A helical minibinder against the nucleotidase CysQ

The target is CysQ, a bacterial 3'(2'),5'-bisphosphate nucleotidase. The site is a mostly helical surface where hydrophobic side chains lie among glutamates and lysines, with a patch of strands and loops at one edge.

Target sequence: MKKEEEILIIPKYLSTLEAFKIINTGALEIVNKWRAGQKNVLDKVNANGVHDVVTEVDLAIEELTSKISKEFIPGVRIFGEENFRQDFSVTTEPFYIVIDPIDGTKEFVKGSTDWSISICAVENGIPVVSSVFMPDRNEVFTAIKGEGTKLNDRLLMVNGNAPSEIAVSPRQIKDENIAKRILTSAHKPIEVPALTPKICAILRGDVSAAVYFSQKGQSASLWDYAASVLLINEFGGKITSLTGKKLPFIGSEVIYKEGWLATNDPIRHSELLLCLSGAVCI

Starting binder, 89 residues: MPRSLTLRELRRLFRSDSDGDEDEYMEEIFEIISELVDAYFKEARRKRSDDDDDNDDEARKLKRKRDEAYKRLKKAAKKYRKARRRRRR

Predicted structure:
């Protein structure tokens, strides 16, 4: 009898990743044309708020995502901030796509490199294909479940050194109780503003961990973390709540209000979780 | 100034090394995407300008161009997927 002659990547996941790469190309062009057409961006931010300024870009990227995804995956539903607020039923679809057109909108407007475009396919509540594109860093992080995490199509290998730095949000790094808790864990806090850029800093090797502490009036939503969960897990790291639970992918819990911890190493994760759990940013 | 990833750099990440047909179809997809983006921003500029109602014919022309570009995208994506499937055999 013939031996099994091939290792099979699921064709649907490959087609999905191809769609994500095409979406990233169109999204970059949308960003470039938006930037070329902008006058007095800072004045508009001061008058209208940063979210109002970027709404045109967000909507364009979401529309492109929907159109391209449906060409590669007929019937797929797209989930983002607007339809999430109105319809959690998308999270019960057998297969759907989550988009965050701009994570780090303040950074985007200020011209920082620490912002990203995130796309994730979720199958039966499990992330299966992810793309995180950081246009101003020339970085595209991708993963297919079971195939590891790649940066610019090259498989990432965890290096032998574990930096003592931990990525923390700008507001939280200024909190004395947070800073003390992190220093007691033998880590040095480094300011990285948004969720997905923090995860990319782990994958790139700039930090060994990233954390977000519970904070009143703040949440991480599915579109913020979906792609990052797969990227970290396929890299060989770990991401959980600060109570050690998996981040939710179904139902109303996807408006996620607990803090989270991500690391490049499951052993480091357990150690840091003991040090950091129970801390709250006031 | 922020450094942007250029379209050429991003397109290079998606190019095949082994099949000229895949590369040709991918380039066609990228050109159609450029057309879609251009049409989108032309429509947005018209809406912001509060152009008079006499521009209904131009709005229909822009929509038609966008719709035709989506049809071409569908065909090009199908060709690309077929070429990629043959390479993986």
């Amino acid at each position: 009898m013939k031996k099994e002659e091939e290792i099979l990547i699921i064709p649907k996941y490959l087609s999905t990743l191809e769609a994500f790469k095409i979406i990233n190309t169109g999204a970059l062009e949308i960003v470039n044309k938006w930037r070329a057409g902008q006058k007095n961006v800072l004045d508009k931010v001061n008058a209208n708020g940063v979210h109002d300024v970027v709404t045109e870009v967000d909507l364009a990227i979401e529309e492109l995502t929907s159109k391209i995804s449906k060409e590669f995956i007929p019937g797929v539903r797209i989930f983002g901030e607007e339809n999430f607020r109105q319809d959690f039923s998308v999270t019960t679809e057998p297969f759907y796509i989550v988009i965050d057109p701009i994570d780090g909108t303040k950074e985007f407007v200020k011209g920082s490199t620490d912002w990203s475009i995130s796309i994730c396919a979720v199958e039966n509540g499990i992330p299966v294909v992810s793309s995180v594109f950081m246009p101003d860093r020339n970085e595209v992080f991708t993963a297919i479940k079971g195939e590891g995490t790649k940066l610019n199509d090259r498989l990432l290998m965890v290096n032998g050194n574990a930096p003592s730095e931990i990525a923390v949000s700008p507001r939280q790094i200024k909190d004395e109780n947070i800073a003390k808790r992190i220093l007691t864990s033998a880590h040095k806090p480094i300011e990285v503003p948004a969720l997905t850029p923090k995860i990319c800093a782990i994958l790139r090797g700039d930090v060994s961990a990233a954390v977000y502490f519970s904070q009143k009036g703040q949440s991480a939503s599915l579109w913020d973390y979906a792609a990052s969960v797969l990227l970290i897990n396929e890299f060989g790291g770990k991401i959980t709540s600060l109570t050690g639970k998996k981040l939710p992918f179904i139902g109303s819990e996807v408006i996620y209000k607990e803090g989270w911890l991500a690391t490049n190493d499951p052993i480091r994760h357990s150690e840091l979780l003991l040090c950091l759990s129970g801390a709250v940013c006031i | 100034m922020p450094r942007s990833l250029t379209l050429r750099e991003l397109r290079r990440l998606f190019r095949s090394d082994s099949d000229g047909d895949e590369d040709e179809y991918m380039e066609e997809i990228f050109e159609i995407i450029s057309e879609l983006v251009d049409a989108y921003f032309k429509e947005a500029r018209r809406k912001r300008s509060d152009d008079d109602d006499d521009n209904d014919d131009e709005a229909r022309k822009l929509k038609r161009k966008r719709d035709e570009a989506y049809k071409r995208l569908k065909k090009a994506a199908k060709k690309y997927r077929k070429a990629r499937r043959r390479r993986r055999r």

All structures and binding outcomes here are computational estimates, and none has been measured. The binder's opening loop and first helix cover the edge patch, its second helix runs along target Ile22 to Trp34, and its third reaches target Glu18 and Lys67 to Phe72. Each round modifies the baseline, the best design so far.

The first round combines p.Val37Ile, p.Lys74Arg and p.Arg81Lys. In the second helix, Val37 rests against target Glu29, Ile30 and Lys33; in the third, Lys74 touches target Glu71 and Arg81 hydrogen-bonds to its backbone. The set is predicted to be strongly beneficial and becomes the baseline. Ile37 reaches target Gly26, Arg74 forms a salt bridge with Glu71, and Lys81 keeps the backbone bond while touching target Phe72. Filling space beside the glycine and pairing charges may both help, but their contributions cannot be separated.

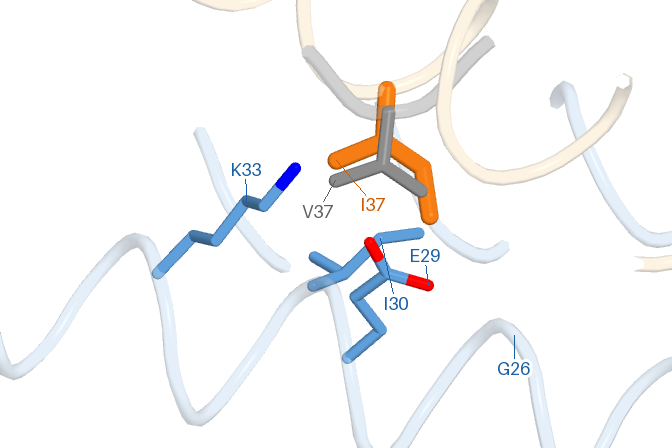
The p.Val37Ile replacement, old side chain gray and new orange, with target Gly26, Glu29, Ile30 and Lys33 in blue. In every panel, a dashed line is a polar contact in that particular model; the text counts only contacts that most of the models share.

Next come p.Arg15Lys, p.Arg66Lys and p.Arg88Glu, at helical positions without lasting target contact. The predicted effect is neutral, and the baseline stays. The new side chains do not engage the target either, which probably explains why even a charge reversal goes unnoticed.

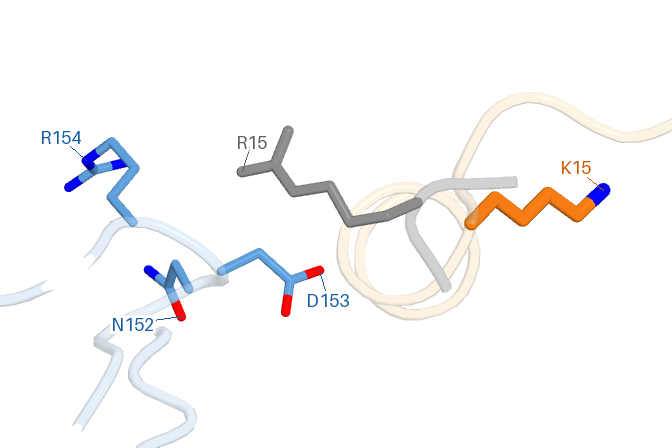
Binder p.Arg15Lys with target Asn152, Asp153 and Arg154.

Round three tries p.Phe14Trp, p.Ile37Phe and p.Leu73Lys. Binder Phe14 lies against target Lys21 and Ile22, Ile37 against Gly26, Glu29 and Ile30, and Leu73 against Ile68. This is predicted to be strongly deleterious, and no reliable complex emerges. Larger rings may crowd the interface, or lysine may spoil a hydrophobic contact.

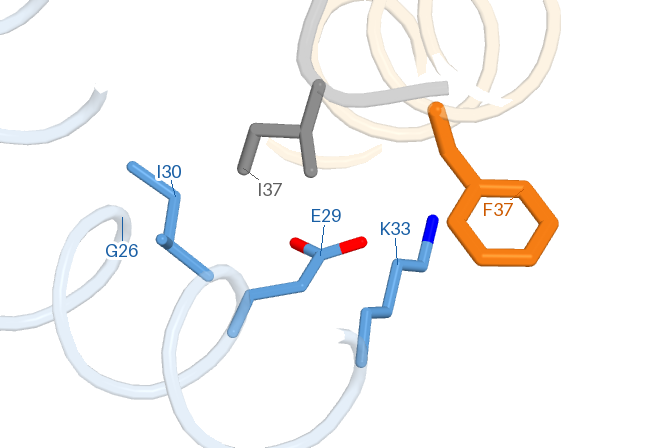
Binder p.Ile37Phe laid onto the earlier pose, with target Gly26, Glu29, Ile30 and Lys33.

Round four brings p.Pro2Asp, p.Ile33Gln, p.Tyr40Ile and p.Arg66Tyr. Binder Pro2 and Arg66 have no stable partners, Ile33 touches target Leu64 and Ile68, and Tyr40 meets target Ala60 and bonds to the Glu56 backbone. Predicted to be beneficial, all four are carried forward. Gln33 hydrogen-bonds to target Thr25 and the Ile22 backbone while still touching Leu64. Ile40 sits against target Ala60 and Glu63, Tyr66 bonds to Glu63 and leans on Lys67, and Asp2 stays free. The new hydrogen bonds are a plausible source of the gain, though none is tested alone.

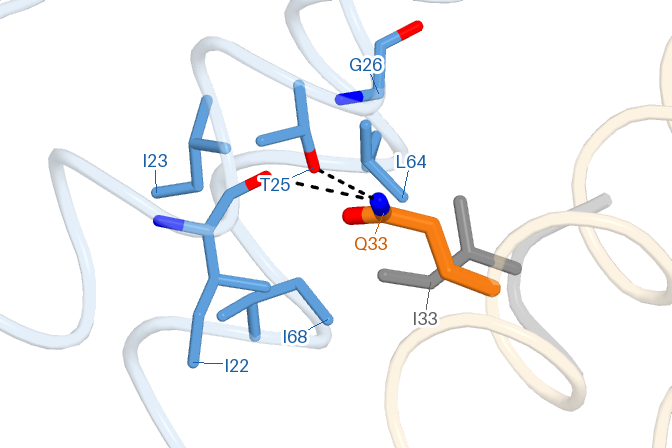
Binder p.Ile33Gln among target Ile22, Thr25, Gly26, Leu64 and Ile68.

In round five the replacements are p.Arg3Leu, p.Ile37Arg and p.Asp38Glu. Binder Arg3 grazes target Pro135 to Asn138, Ile37 covers target Gly26 and Ile30, and Asp38 pairs with target Lys33. The prediction is strongly deleterious, with no dependable placement of the binder. A long, charged arginine in the snug space at 37 is the likeliest suspect.

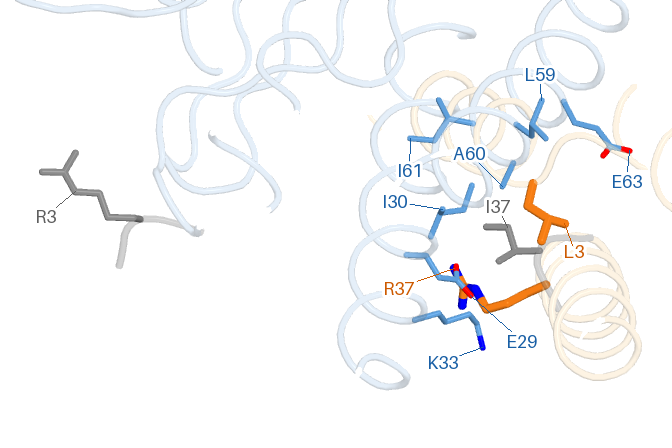
Binder p.Ile37Arg and p.Arg3Leu laid onto the earlier pose, with target residues including Glu29, Ile30, Lys33 and Ala60.

Round six changes only the second-helix alanine that touches target Glu56, through p.Ala44Gln. This alone is predicted to be strongly deleterious. There is no trustworthy complex to inspect, but the result suggests too little room for glutamine.

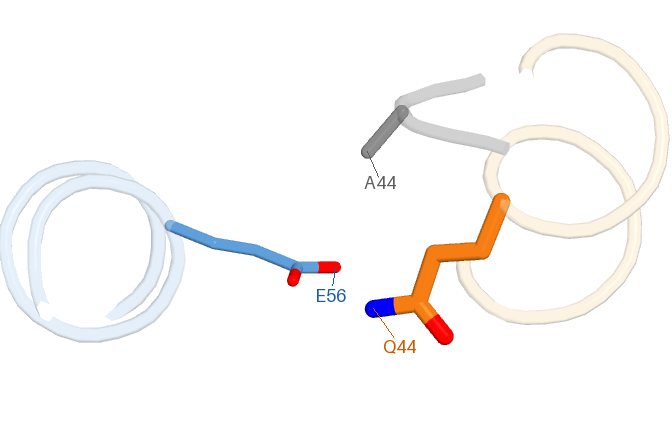
Binder p.Ala44Gln laid onto the earlier pose beside target Glu56.

Round seven joins p.Leu10Met, p.Asp38Gln and p.Arg48Ala. Binder Leu10 nestles among target Asn24, Thr25, Leu28 and Phe133, while Asp38 and Arg48 form salt bridges with target Lys33 and Glu56. A strongly deleterious effect is predicted, and the binder's position becomes uncertain. Removing the bridging charges could explain it, though the more flexible methionine may contribute.

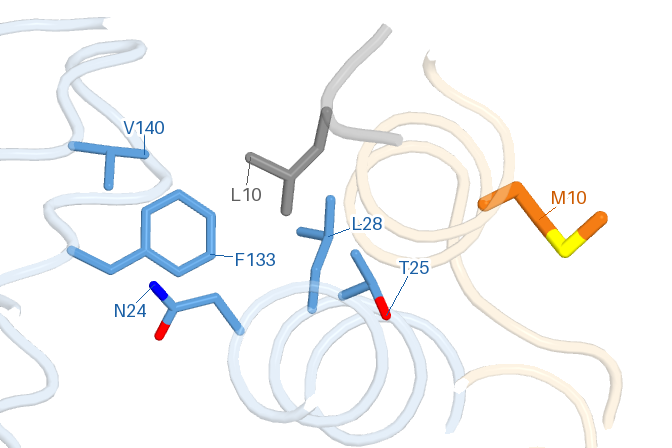
Binder p.Leu10Met laid onto the earlier pose, with target Asn24, Thr25, Leu28 and Phe133.

Round eight tests p.Arg3Ile, p.Leu13Ser, p.Gln33Glu and p.Tyr80Glu. Binder Arg3 skims the edge patch, Leu13 touches target Asn152, Gln33 bonds to target Ile22 and Thr25, and Tyr80 meets target Glu18 and Phe72. Together they are predicted to be strongly deleterious, leaving no credible binding arrangement. Glutamate at 33 cannot donate a hydrogen bond to a backbone carbonyl, and at 80 it would face the acidic Glu18; either could be costly.

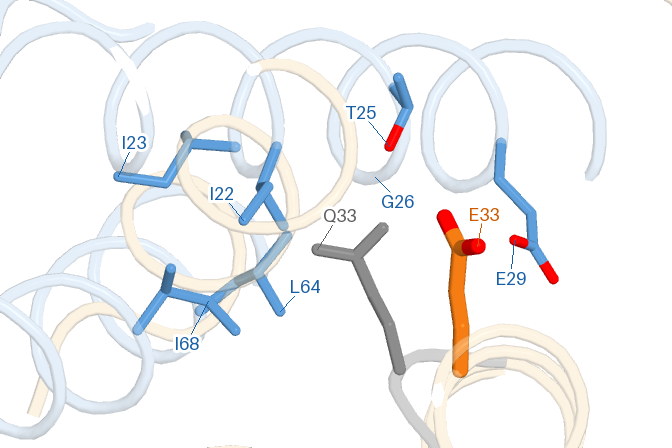
Binder p.Gln33Glu laid onto the earlier pose, with target Ile22, Thr25, Gly26 and Leu64.

In round nine, p.Arg87Ala trims a side chain near the binder's end that has no regular target partner. It is predicted to be neutral and is not kept. Alanine also stays clear, as expected outside the interface.

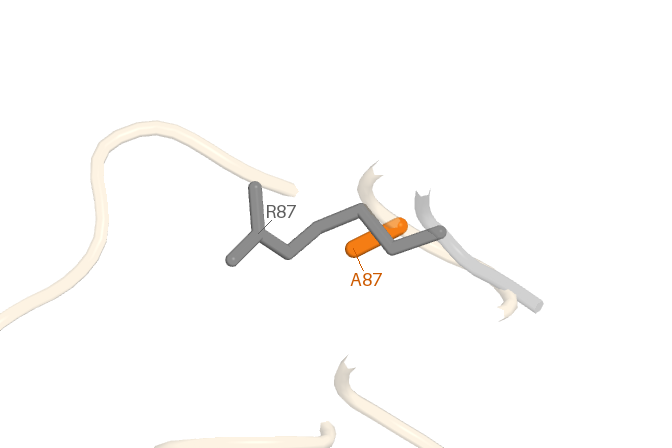
Binder p.Arg87Ala, with no target residue near enough to draw.

Round ten makes p.Leu5Glu in the opening loop, where leucine lies against target Asn138 and hydrogen-bonds to it through the backbone. The replacement is predicted to be deleterious. Glu5 loses that hold, and binder Leu10 and Leu13 let go of target Leu28 and Asn152. Leucine seems to anchor this end, and a new salt bridge from binder Arg3 to target Asp136 apparently cannot compensate.

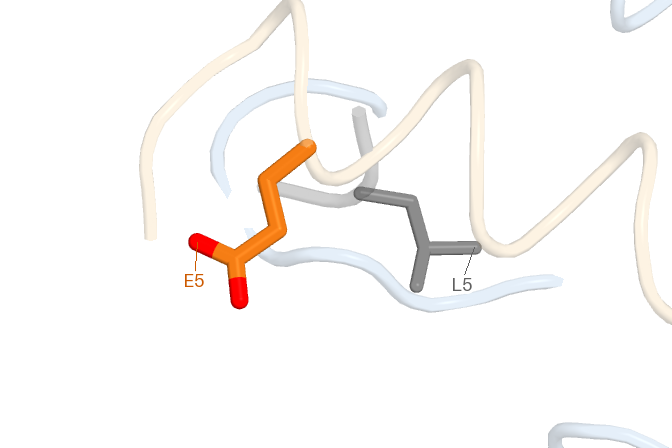
Binder p.Leu5Glu, the old binder laid onto the new pose, with no target residue near enough to draw.

Round eleven combines p.Leu5Val, p.Leu13Ala, p.Phe14Lys and p.Gln33Leu. On the target, the leucines touch Asn138 and Asn152, the phenylalanine meets Lys21 and Ile22, and the glutamine bonds to Ile22 and Thr25. The predicted result is strongly deleterious. Val5 still touches Asn138, but Ala13 loses contact, Lys14 faces the like charge of Lys21, and Leu33 makes contact without hydrogen bonds. Repulsion and lost bonding may share the blame.

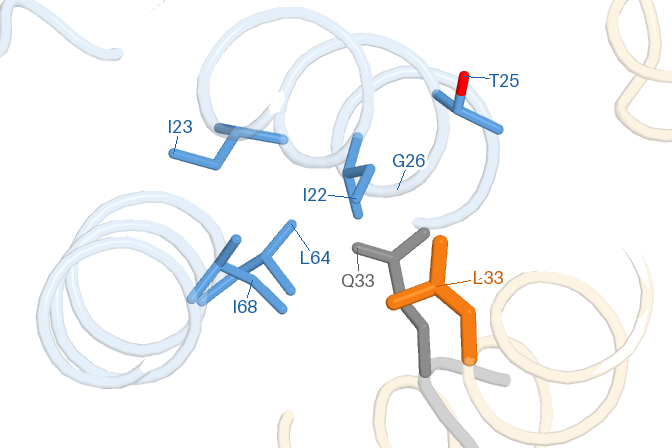
Binder p.Gln33Leu among target Ile22, Thr25, Gly26 and Leu64.

Round twelve, p.Tyr70Asp, replaces a third-helix ring that lies on target Lys67 and bonds to Glu71. The change is predicted to be neutral, so tyrosine stays. Asp70 forms a salt bridge with Lys67 but sits near Glu71, and attraction and repulsion may cancel.

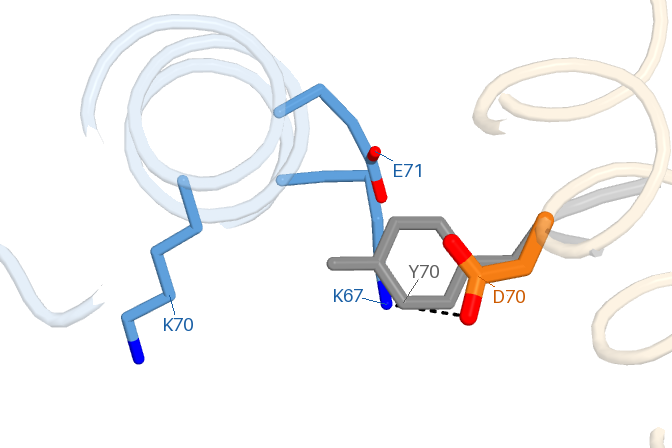
Binder p.Tyr70Asp with target Lys67, Lys70 and Glu71.

Round thirteen introduces p.Arg11His, p.Ser34Tyr and p.Tyr80Trp. Binder Arg11 touches target Thr25, while Ser34 and Tyr80 hydrogen-bond to target Glu29 and Glu18. This trio is predicted to be strongly deleterious. His11 only brushes Thr25, and Tyr34 and Trp80 touch their partners without those bonds. Binder Gln33 also leaves target Gly26 and Leu64, suggesting that added bulk disturbs the central fit.

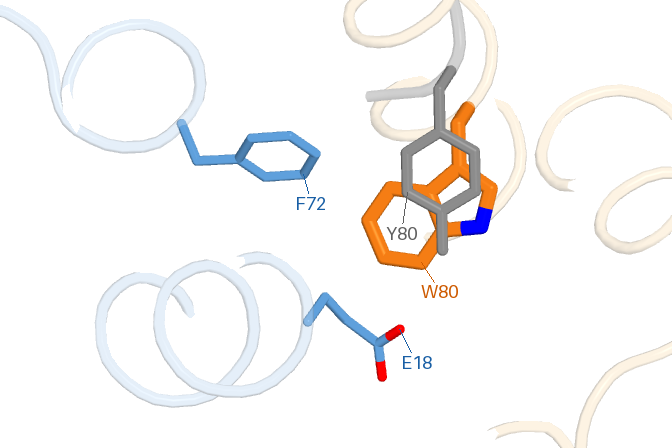
Binder p.Tyr80Trp beside target Glu18 and Phe72.

Round fourteen applies p.Ile29Phe, p.Arg74Asn and p.Arg84Lys. Binder Ile29 touches target Ile22, Arg74 touches Glu71, and Arg84 lies against target Leu14 while pairing with Glu18. The combination is predicted to be strongly deleterious. The main partners remain, although Lys84 misses Leu14 and binder Met26 and Gln33 lose their holds on Ile22. Phe29 may displace its neighbours, but the contacts only partly explain so large a drop.

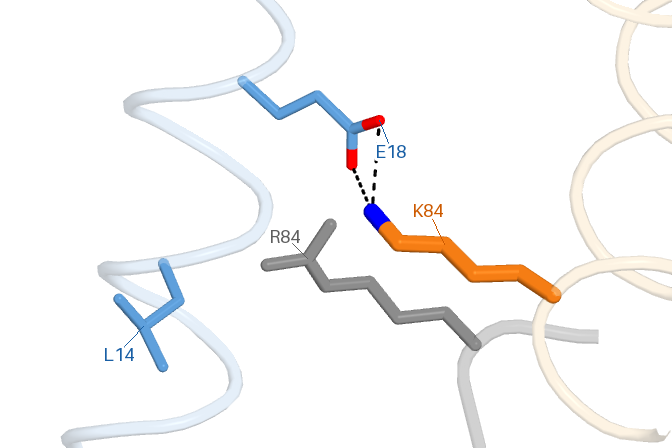
Binder p.Arg84Lys beside target Leu14 and Glu18.

Round fifteen makes p.Phe14Val, where the first-helix ring meets target Lys21 and Ile22. It is predicted to be beneficial and enters the baseline. Val14 keeps only Lys21, so added contact is not the explanation; perhaps the smaller side chain lets the helix settle more easily.

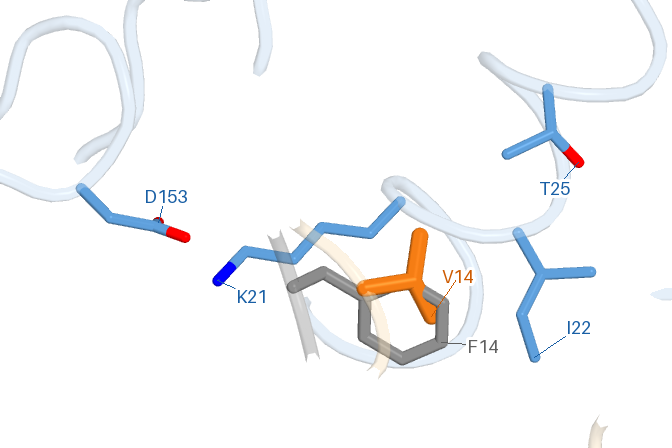
Binder p.Phe14Val with target Lys21, Ile22, Thr25 and Asp153.

Round sixteen combines p.Leu10Phe, p.Ala59Leu and p.Tyr80Phe. Binder Leu10 sits by target Leu28 and Phe133, Ala59 has no partner, and Tyr80 meets target Glu18 and Phe72. The prediction is neutral, and the baseline stands. Phe10 additionally reaches target Val140, Leu59 stays free, and Phe80 keeps its neighbours without the hydrogen bond. Either each change is tolerated, or gains and losses offset.

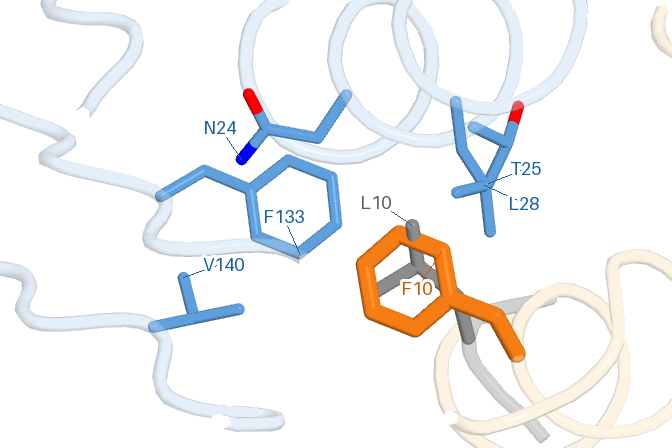
Binder p.Leu10Phe among target Asn24, Thr25, Leu28, Phe133 and Val140.

The best design overall comes from round fifteen and is predicted to be far better than the start. It carries p.Pro2Asp, p.Phe14Val, p.Ile33Gln, p.Val37Ile, p.Tyr40Ile, p.Arg66Tyr, p.Lys74Arg and p.Arg81Lys.

Final binder: MDRSLTLRELRRLVRSDSDGDEDEYMEEIFEIQSELIDAIFKEARRKRSDDDDDNDDEARKLKRKYDEAYKRLRKAAKKYKKARRRRRR

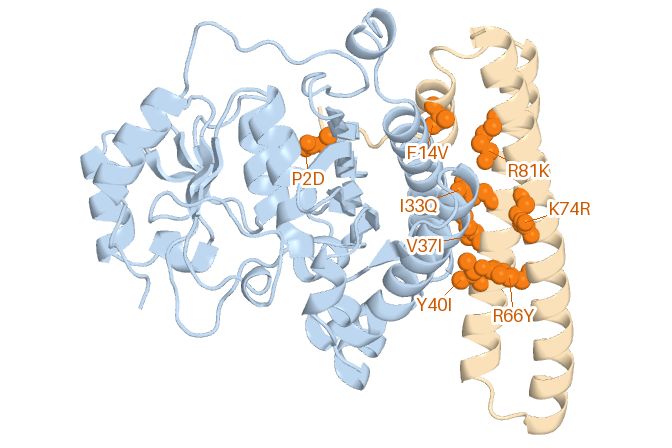
The final complex, target pale blue and binder pale orange, with side chains that differ from the start as orange spheres.

The predictions favor a closely fitted second helix: glutamine at 33 bonding to target Thr25, isoleucines at 37 and 40, Phe41 against target Ile30 and Trp34, and a small alanine at 44. At the edge, they favor leucine at binder position 5, leucine or phenylalanine at 10, and valine over phenylalanine at 14. Around this core, the preferred design matches the target's charged residues with polar partners: binder Ser34 for Glu29, Asp38 for Lys33, Tyr66 for Glu63, Arg74 for Glu71 and Arg84 for Glu18.

Single replacements argue against glutamate at binder position 5 and glutamine at 44. Less certainly, because they came in combinations, the predictions disfavor bulk at 34, a ring or charge at 37, lysine at 14, losing the amide at 33, and removing the salt bridges at 38 and 48. Changes that stay clear of the target appear to offer little.